# Nanobody side-chain swaps against a DUF2158 domain-containing protein

A lone tryptophan marks the site studied here, a strand-rich surface of a DUF2158 domain-containing protein from Burkholderiales. The binder is a 125-residue nanobody. All structures and binding outcomes below are computed predictions, not measurements.

Target sequence: MSKNAYIHSKVVYREGDGPNIIIPKGPCEIEETAQDVTISWADGDTHGATAIPISDFKRYVASKAIEILEPKPA

Starting nanobody: QVQLVESGGGSVQAGGSLRLSCAASGTLSGIQVMGWFRQAPGKEREGVAALRTRGTMTYYADSVKGRFTVSLDNAKNTVYLQMNSLKPEDTALYYCAAGRIRRGYRNPFDFPDYWGQGTQVTVSA

Structure prediction before any mutation:
């Protein structure tokens, strides 16, 4: 299920020895899958989407780099 | 396992509009992104517009922003591309694509696992 989130400080993810994937500060949408959390953003000139392991996502939430936003009541 | 069938292509004069449709069928549970690519003769295929199937994010190539709109009808599993203010440089074979977001990629157009057969769009001056 998709949820709204906010990136408070730049998130950097690296798969193996590949390049750093940079997730910029700002609003984003997240979707949990069996093994990953996918993160999507469209913010000015920085557009993108990537997947990170659920464990990495949990660390970013615990460190408050990523904030999961609750829907507002109607 | 996923079939994509495009329709809605055709010929139109510059400034006109067309709406492309792509009906998806098969095993759709792993599909996270759907969208449109195009390929003009002698050019590489390029991403045009894409959307997250379980969210609100949409992505557009700079060349089509403000003119094209991608949308999804979840009930019909059909993605649309509304193309307005068409220009001759929009002439291309347009392909529907579907897929998933992977680790180690950041480009919103790096998703395709499945492709349609394509539908021709021709814009005359």
């Amino acid at each position: 299920m998709s949820k709204n989130a906010y990136i408070h400080s730049k998130v950097v993810y690296r798969e193996g020895d590949g390049p750093n994937i940079i997730i910029p500060k700002g609003p984003c949408e997240i979707e949990e899958t069996a093994q990953d959390v996918t993160i999507s953003w469209a913010d000015g000139d920085t557009h993108g989407a990537t997947a990170i392991p659920i464990s990495d996502f949990k660390r970013y939430v615990a460190s408050k780099a990523i904030e999961i936003l609750e829907p507002k009541p109607a | 396992q996923v079939q994509l069938v495009e329709s809605g292509g055709g010929s139109v004069q510059a400034g006109g509009s067309l709406r492309l449709s792509c009906a998806a069928s098969g095993t759709l549970s792993g599909i996270q992104v759907m969208g449109w690519f195009r390929q003009a003769p002698g050019k590489e295929r390029e991403g045009v517009a894409a959307l997250r199937t379980r969210g609100t994010m949409t992505y557009y190539a700079d060349s089509v922003k403000g003119r094209f709109t991608v949308s999804l009808d979840n009930a019909k599993n059909t993605v649309y591309l509304q193309m307005n203010s068409l220009k001759p440089e929009d002439t291309a074979l347009y392909y529907c694509a579907a897929g998933r977001i992977r680790r180690g990629y950041r480009n919103p157009f790096d998703f395709p696992d499945y492709w349609g057969q394509g539908t021709q769009v021709t814009v005359s001056a």

Numbering runs sequentially along each chain, without an antibody scheme. Initially, the nanobody's CDR2 meets target Glu29, Glu31 and Ser40 to Gly48, including Trp41, while CDR3 runs along target Ala49 to Ala51. Every swap is made in the nanobody, and each design is built on and compared with the incumbent, the best design so far.

## Tyr105 to Gly

Swapping CDR3 Tyr105 to Gly is predicted to be deleterious. Its backbone hydrogen bond to target Thr50 survives, but binder Arg106 loses its backbone pairing with target Ala49. Other hydrogen bonds are both gained and lost. Glycine may leave the loop too flexible, and the starting design remains the incumbent.

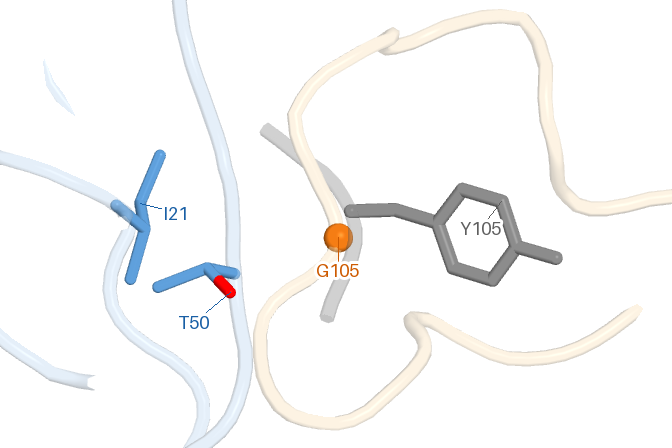
Tyr105 to Gly near target Ile21 and Thr50, with the old side chain gray, the new orange and target residues blue. The close-ups each come from a single predicted structure, whose polar contacts are dashed; a bond that most other predictions lack is treated as absent in the text.

## Ile101 to Val and Arg103 to Met

With Ile101 to Val and Arg103 to Met, both in CDR3, predicted affinity is much lower, and no reliable complex emerges. In the incumbent, Ile101 rests on target Thr38, Ala49 and Thr50, and Arg103 forms a salt bridge with target Asp36. Valine is shorter and methionine uncharged, so either could be responsible.

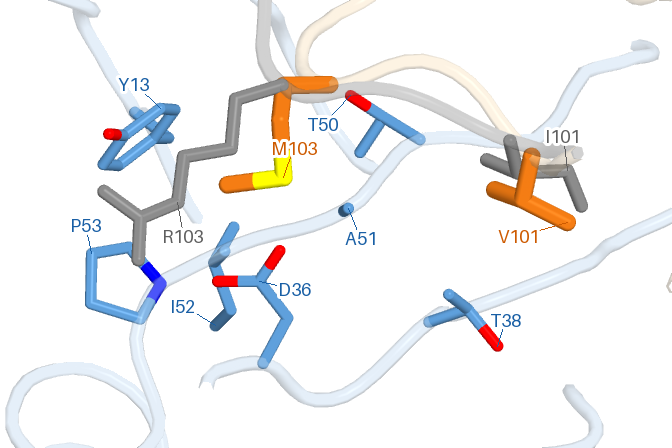
Ile101 to Val and Arg103 to Met, overlaid on the incumbent's pose near target Asp36, Thr38 and Thr50.

## Arg52 to Lys and Asn107 to Leu

Arg52 to Lys in CDR2, paired with Asn107 to Leu in CDR3, is predicted to be strongly deleterious and leaves the binding mode uncertain. Arg52 forms a salt bridge with target Glu31 and hydrogen bonds with Thr38 and Ser40, whereas Asn107 only grazes target Ala49. Lysine keeps the charge with fewer hydrogen-bonding options, but the leucine could equally disturb CDR3.

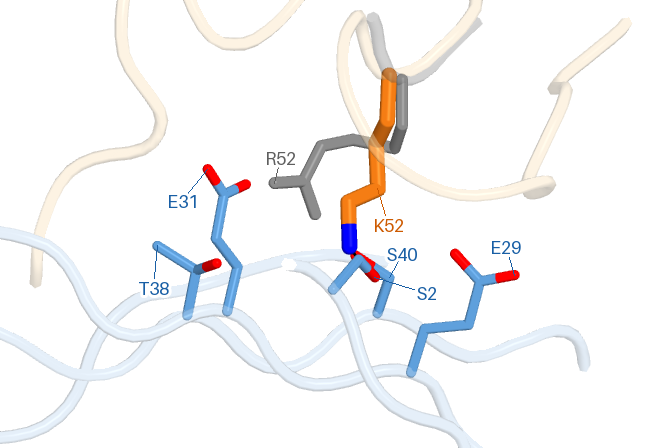
Arg52 to Lys beside target Glu31, Thr38 and Ser40.

## Gly104 to Val and Tyr105 to Phe

Changing Gly104 to Val and Tyr105 to Phe gives far lower predicted affinity, without a dependable pose. Gly104 lies close to target Tyr13, Ile21 and Thr50, where a branched side chain may not fit. Phenylalanine could retain the backbone bond to Thr50, although the missing hydroxyl cannot be excluded as a cause.

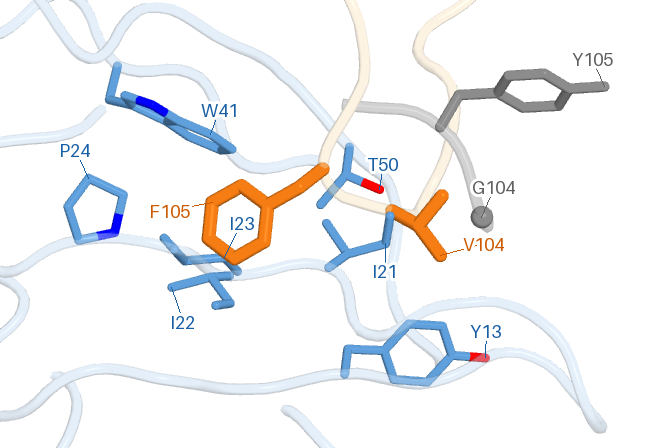
Gly104 to Val and Tyr105 to Phe, overlaid on the incumbent's pose near target Tyr13, Ile21 and Thr50.

## Gln32 to Arg and Ile101 to Val

Gln32 to Arg in CDR1, with Ile101 to Val, is predicted to be highly deleterious, and the nanobody cannot be placed reliably. Gln32 only brushes target Glu31, Thr33 and Thr38. Arginine might crowd that area, or valine might underfill the neighboring patch covered by Ile101.

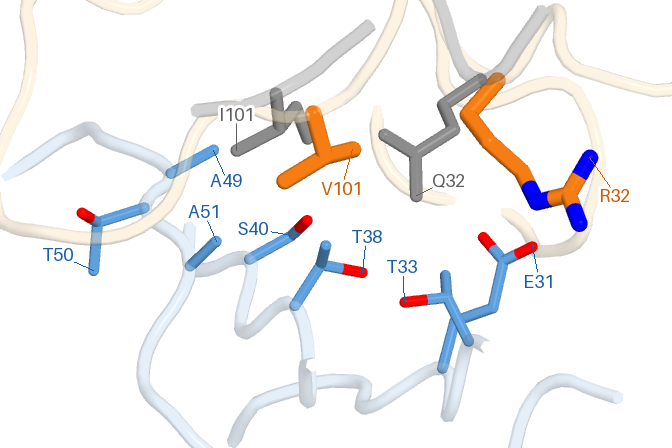
Gln32 to Arg and Ile101 to Val, overlaid on the incumbent's pose near target Glu31, Thr38 and Ala49.

## Arg102 to Pro and Tyr105 to Asp

Predicted affinity is much lower for Arg102 to Pro with Tyr105 to Asp, and the complex is poorly defined. Both original residues hydrogen-bond through their backbones, to target Ala51 and Thr50 respectively. Proline lacks an amide hydrogen and restricts the backbone, which may break this pairing, while aspartate replaces a ring with a charge.

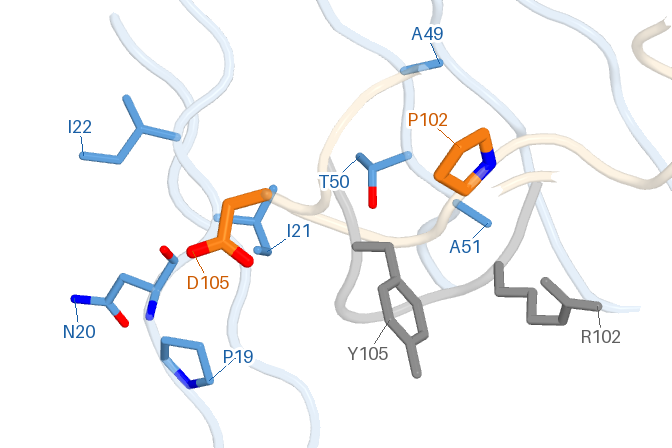
Arg102 to Pro and Tyr105 to Asp, overlaid on the incumbent's pose near target Thr50 and Ala51.

## Tyr59 to Arg and Arg102 to Leu

Together, Tyr59 to Arg and Arg102 to Leu are predicted to be severely deleterious, yielding no credible pose. Tyr59 of CDR2 lies against target Trp41, His47 and Gly48 and hydrogen-bonds to the backbone of Trp41 and Gly48. Losing its ring is a plausible cause, since leucine could keep the backbone bond at 102, but neither swap is isolated.

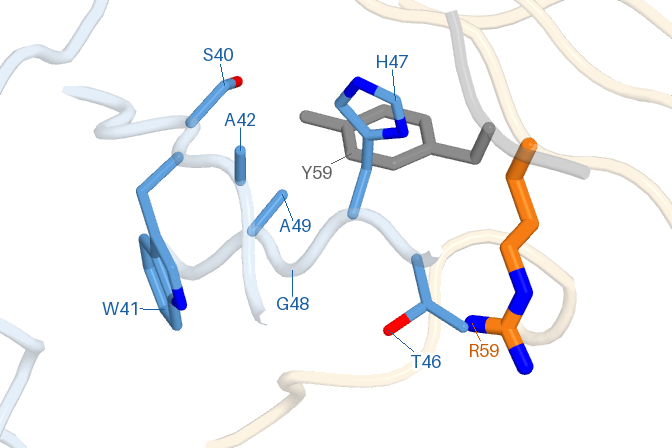
Tyr59 to Arg beside target Trp41, His47 and Gly48.

## Gln32 to Leu and Ile101 to Leu

For Gln32 to Leu with Ile101 to Leu, predicted affinity is far lower and the arrangement uncertain. At 101, leucine keeps the volume but moves the branch, perhaps fitting target Thr38, Ala49 and Thr50 less well. At 32, it removes a polar group near target Glu31.

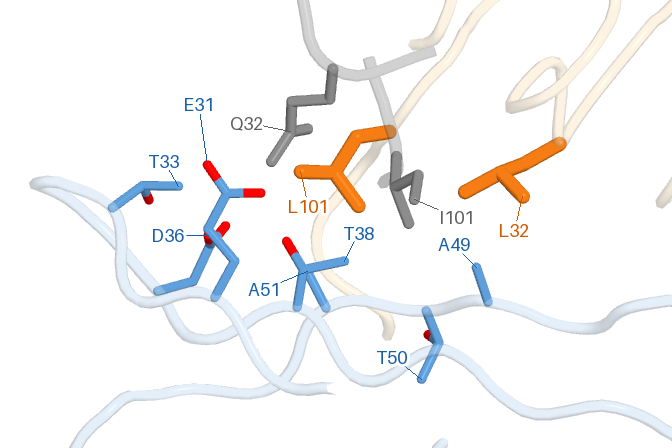
Gln32 to Leu and Ile101 to Leu near target Glu31, Thr38 and Thr50.

## Gly55 to Ser and Pro108 to His

Gly55 to Ser in CDR2 and Pro108 to His in CDR3 are jointly predicted to be deleterious. Proline's packing on target Gly48 gives way to a glancing contact with His47. Ser55 makes no lasting contact, and binder Thr56 loses its hydrogen bonds to target Glu29, suggesting a shifted CDR2 turn. The starting design is still the incumbent.

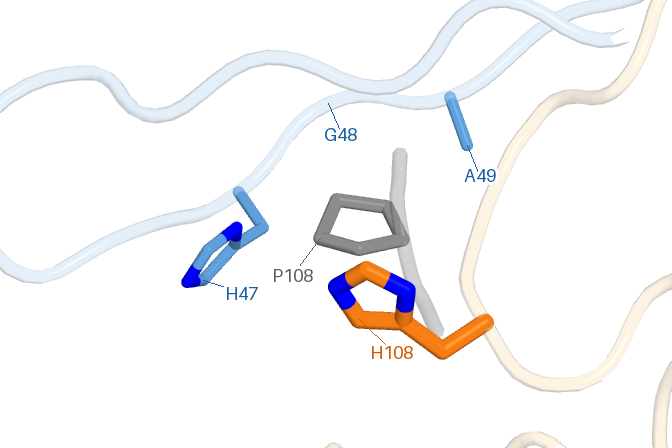
Pro108 to His beside target His47, Gly48 and Ala49.

## Arg52 to Leu and Arg106 to Gln

Predicted affinity is higher with Arg52 to Leu and Arg106 to Gln. Leu52 gives up arginine's salt bridge and hydrogen bonds but still rests on target Ser40, so that polar network appears dispensable. Gln106 preserves the packing on target Ile21 and the backbone pairing with Ala49, and its side chain adds a hydrogen bond to the Ile22 backbone. Binder Arg103 also gains a salt bridge with target Glu15. Both swaps enter the new incumbent.

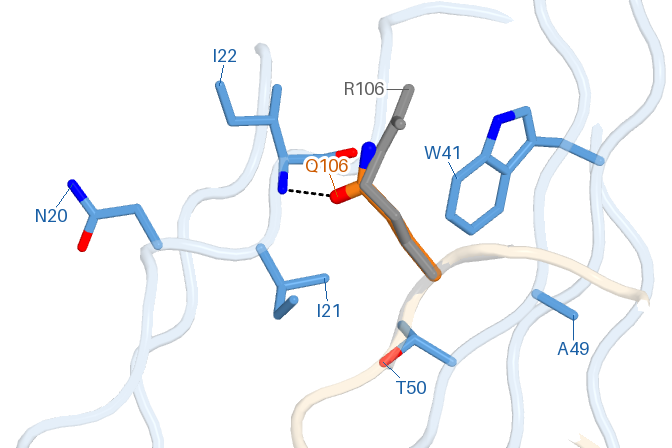
Arg106 to Gln beside target Ile21, Ile22 and Ala49.

## Arg103 to Pro and Gln106 to Tyr

Combining Arg103 to Pro with Gln106 to Tyr is predicted to be strongly deleterious, with no trustworthy complex. Proline cannot reproduce the salt bridges to target Glu15 and Asp36, and tyrosine may be too bulky to replace glutamine at target Ile22. The incumbent stands.

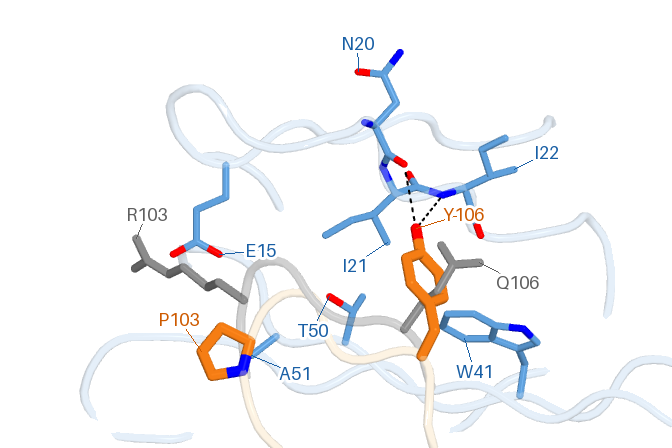
Arg103 to Pro and Gln106 to Tyr near target Glu15, Ile21 and Ile22.

## Met57 to Leu

Met57 to Leu in CDR2 is predicted to be beneficial. Leucine keeps the packing on target Glu29, Ser40 and Trp41 while releasing Cys28 and Ala42, and binder Arg54 now touches target Met1. The contacts do not clearly explain the gain, though a less flexible side chain may settle more readily here. This design becomes the incumbent.

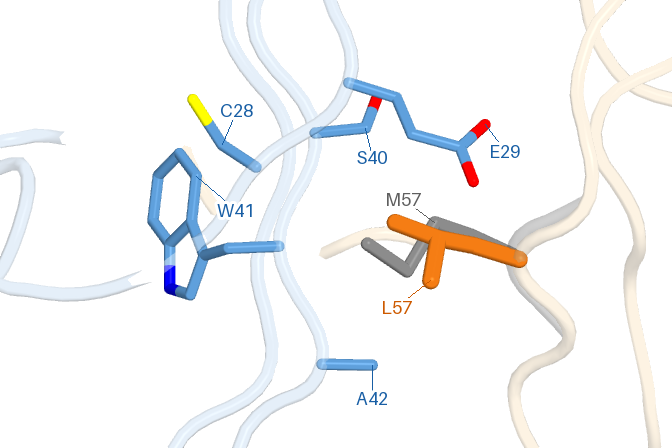
Met57 to Leu against target Glu29, Ser40 and Trp41.

## Ile101 to Gly and Tyr105 to Val

Ile101 to Gly with Tyr105 to Val gives much lower predicted affinity and an unresolved binding mode. Glycine removes the side chain covering target Thr38, Ala49 and Thr50, and valine may alter the backbone that bonds to Thr50. Neither is kept.

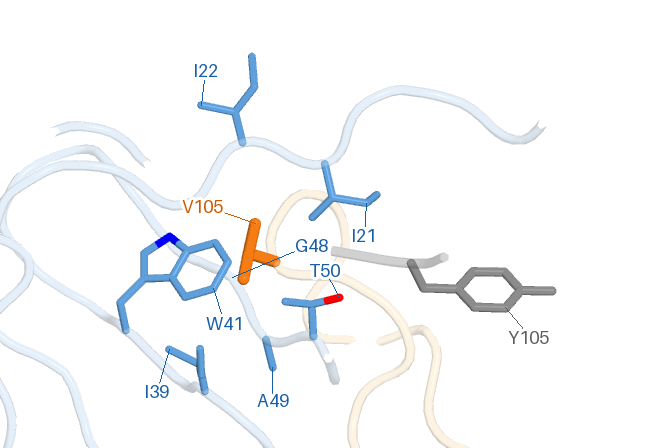
Tyr105 to Val, overlaid on the incumbent's pose near target Ile21, Trp41 and Thr50.

## Gly55 to Ser and Leu57 to Asn

Swapping Gly55 to Ser and Leu57 to Asn is predicted to be highly deleterious. Asn57 only skims target Trp41, Ala42 and His47, and Ser55 makes little contact. Binder Leu52 leaves target Ser40, and binder Arg54 loses its packing on target Met1 and backbone pairing with Ser2. CDR2 appears to loosen, whether from the polar residue at 57 or the lost glycine, and the incumbent is retained.

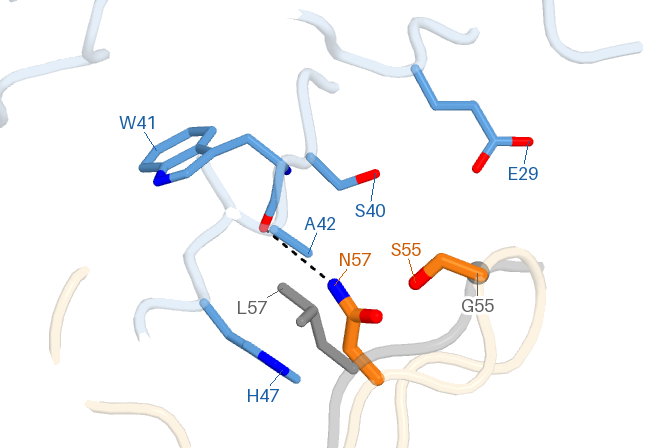
Leu57 to Asn and Gly55 to Ser near target Glu29, Ser40 and Trp41, with the incumbent overlaid on the new pose.

## Leu57 to Met and Gln106 to Arg

On reverting Leu57 to Met and Gln106 to Arg, predicted affinity is far lower. Met57 covers the same target residues as leucine. Arg106 touches target Pro19 and Ile21 but loses the bonds to Ile22 and Ala49, and binder Arg103 loses its salt bridge with target Glu15. Because the earlier exchange at 57 alone has a smaller effect, glutamine at 106 probably matters in its own right. The incumbent is unchanged.

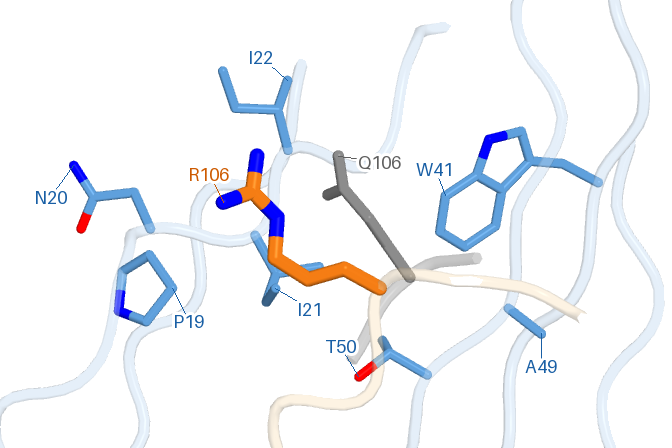
Gln106 to Arg beside target Pro19, Ile21 and Ile22.

## Pro108 to Glu and Pro112 to Tyr

Pro108 to Glu with Pro112 to Tyr is predicted to be beneficial. Glu108 retains proline's packing on target His47 and Gly48 and adds a hydrogen bond to His47. Position 112 has no lasting target contact before or after, but neighboring binder Phe111 now reaches target Ala49. The new bond, a reshaped CDR3 or both may account for the gain, and both swaps are kept.

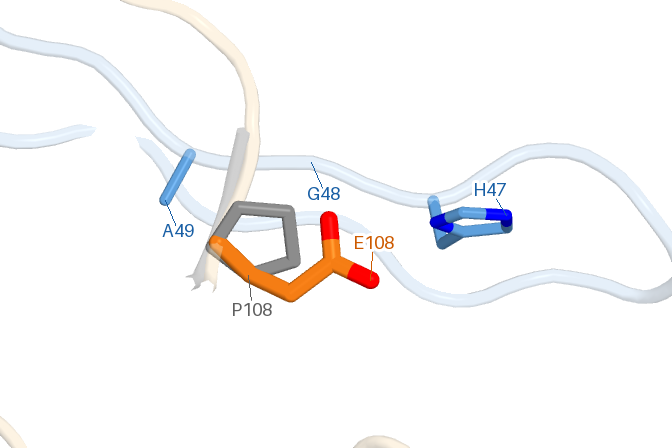
Pro108 to Glu beside target His47, Gly48 and Ala49.

## The resulting design and the target's preferences

The best design carries Arg52 to Leu, Met57 to Leu, Arg106 to Gln, Pro108 to Glu and Pro112 to Tyr. Its interface is modelled with confidence, and its predicted affinity is much higher than the starting design's.

Final nanobody: QVQLVESGGGSVQAGGSLRLSCAASGTLSGIQVMGWFRQAPGKEREGVAALLTRGTLTYYADSVKGRFTVSLDNAKNTVYLQMNSLKPEDTALYYCAAGRIRRGYQNEFDFYDYWGQGTQVTVSA

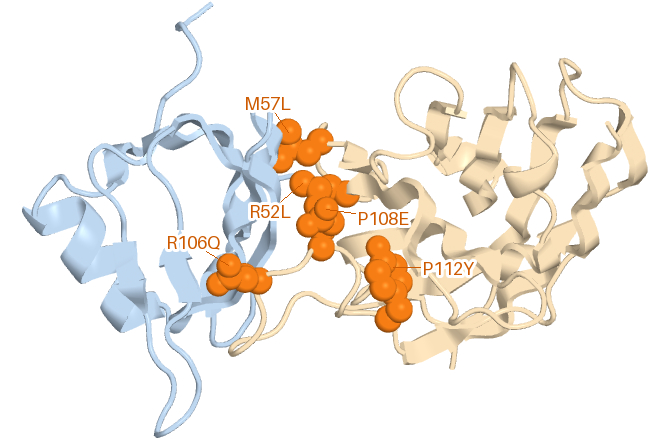
The final complex, with the target pale blue, the binder pale orange and side chains differing from the start as orange spheres.

The predictions favor a CDR3 whose backbone, at 102, 105 and 106, hydrogen-bonds along target Ala49 to Ala51. Around it, they favor Ile101 over target Thr38 and Thr50, a positive Arg103 between target Glu15 and Asp36, a neutral amide at 106 for the target Ile22 backbone, and a hydrogen-bond partner such as Glu108 for target His47. In CDR2, they favor leucines at 52 and 57 over the target strand bearing Ser40 and Trp41, and aromatic Tyr59 against target His47 and Gly48. Binder Arg54 and Thr56 engage target Glu31 and Glu29, respectively.

The predictions disfavor glycine at 105 and methionine in place of Leu57. They also caution against replacing Ile101, Gly55 or Gly104, putting proline at 102 or 103, and making 57 polar, although these warnings rest on paired swaps and are less certain.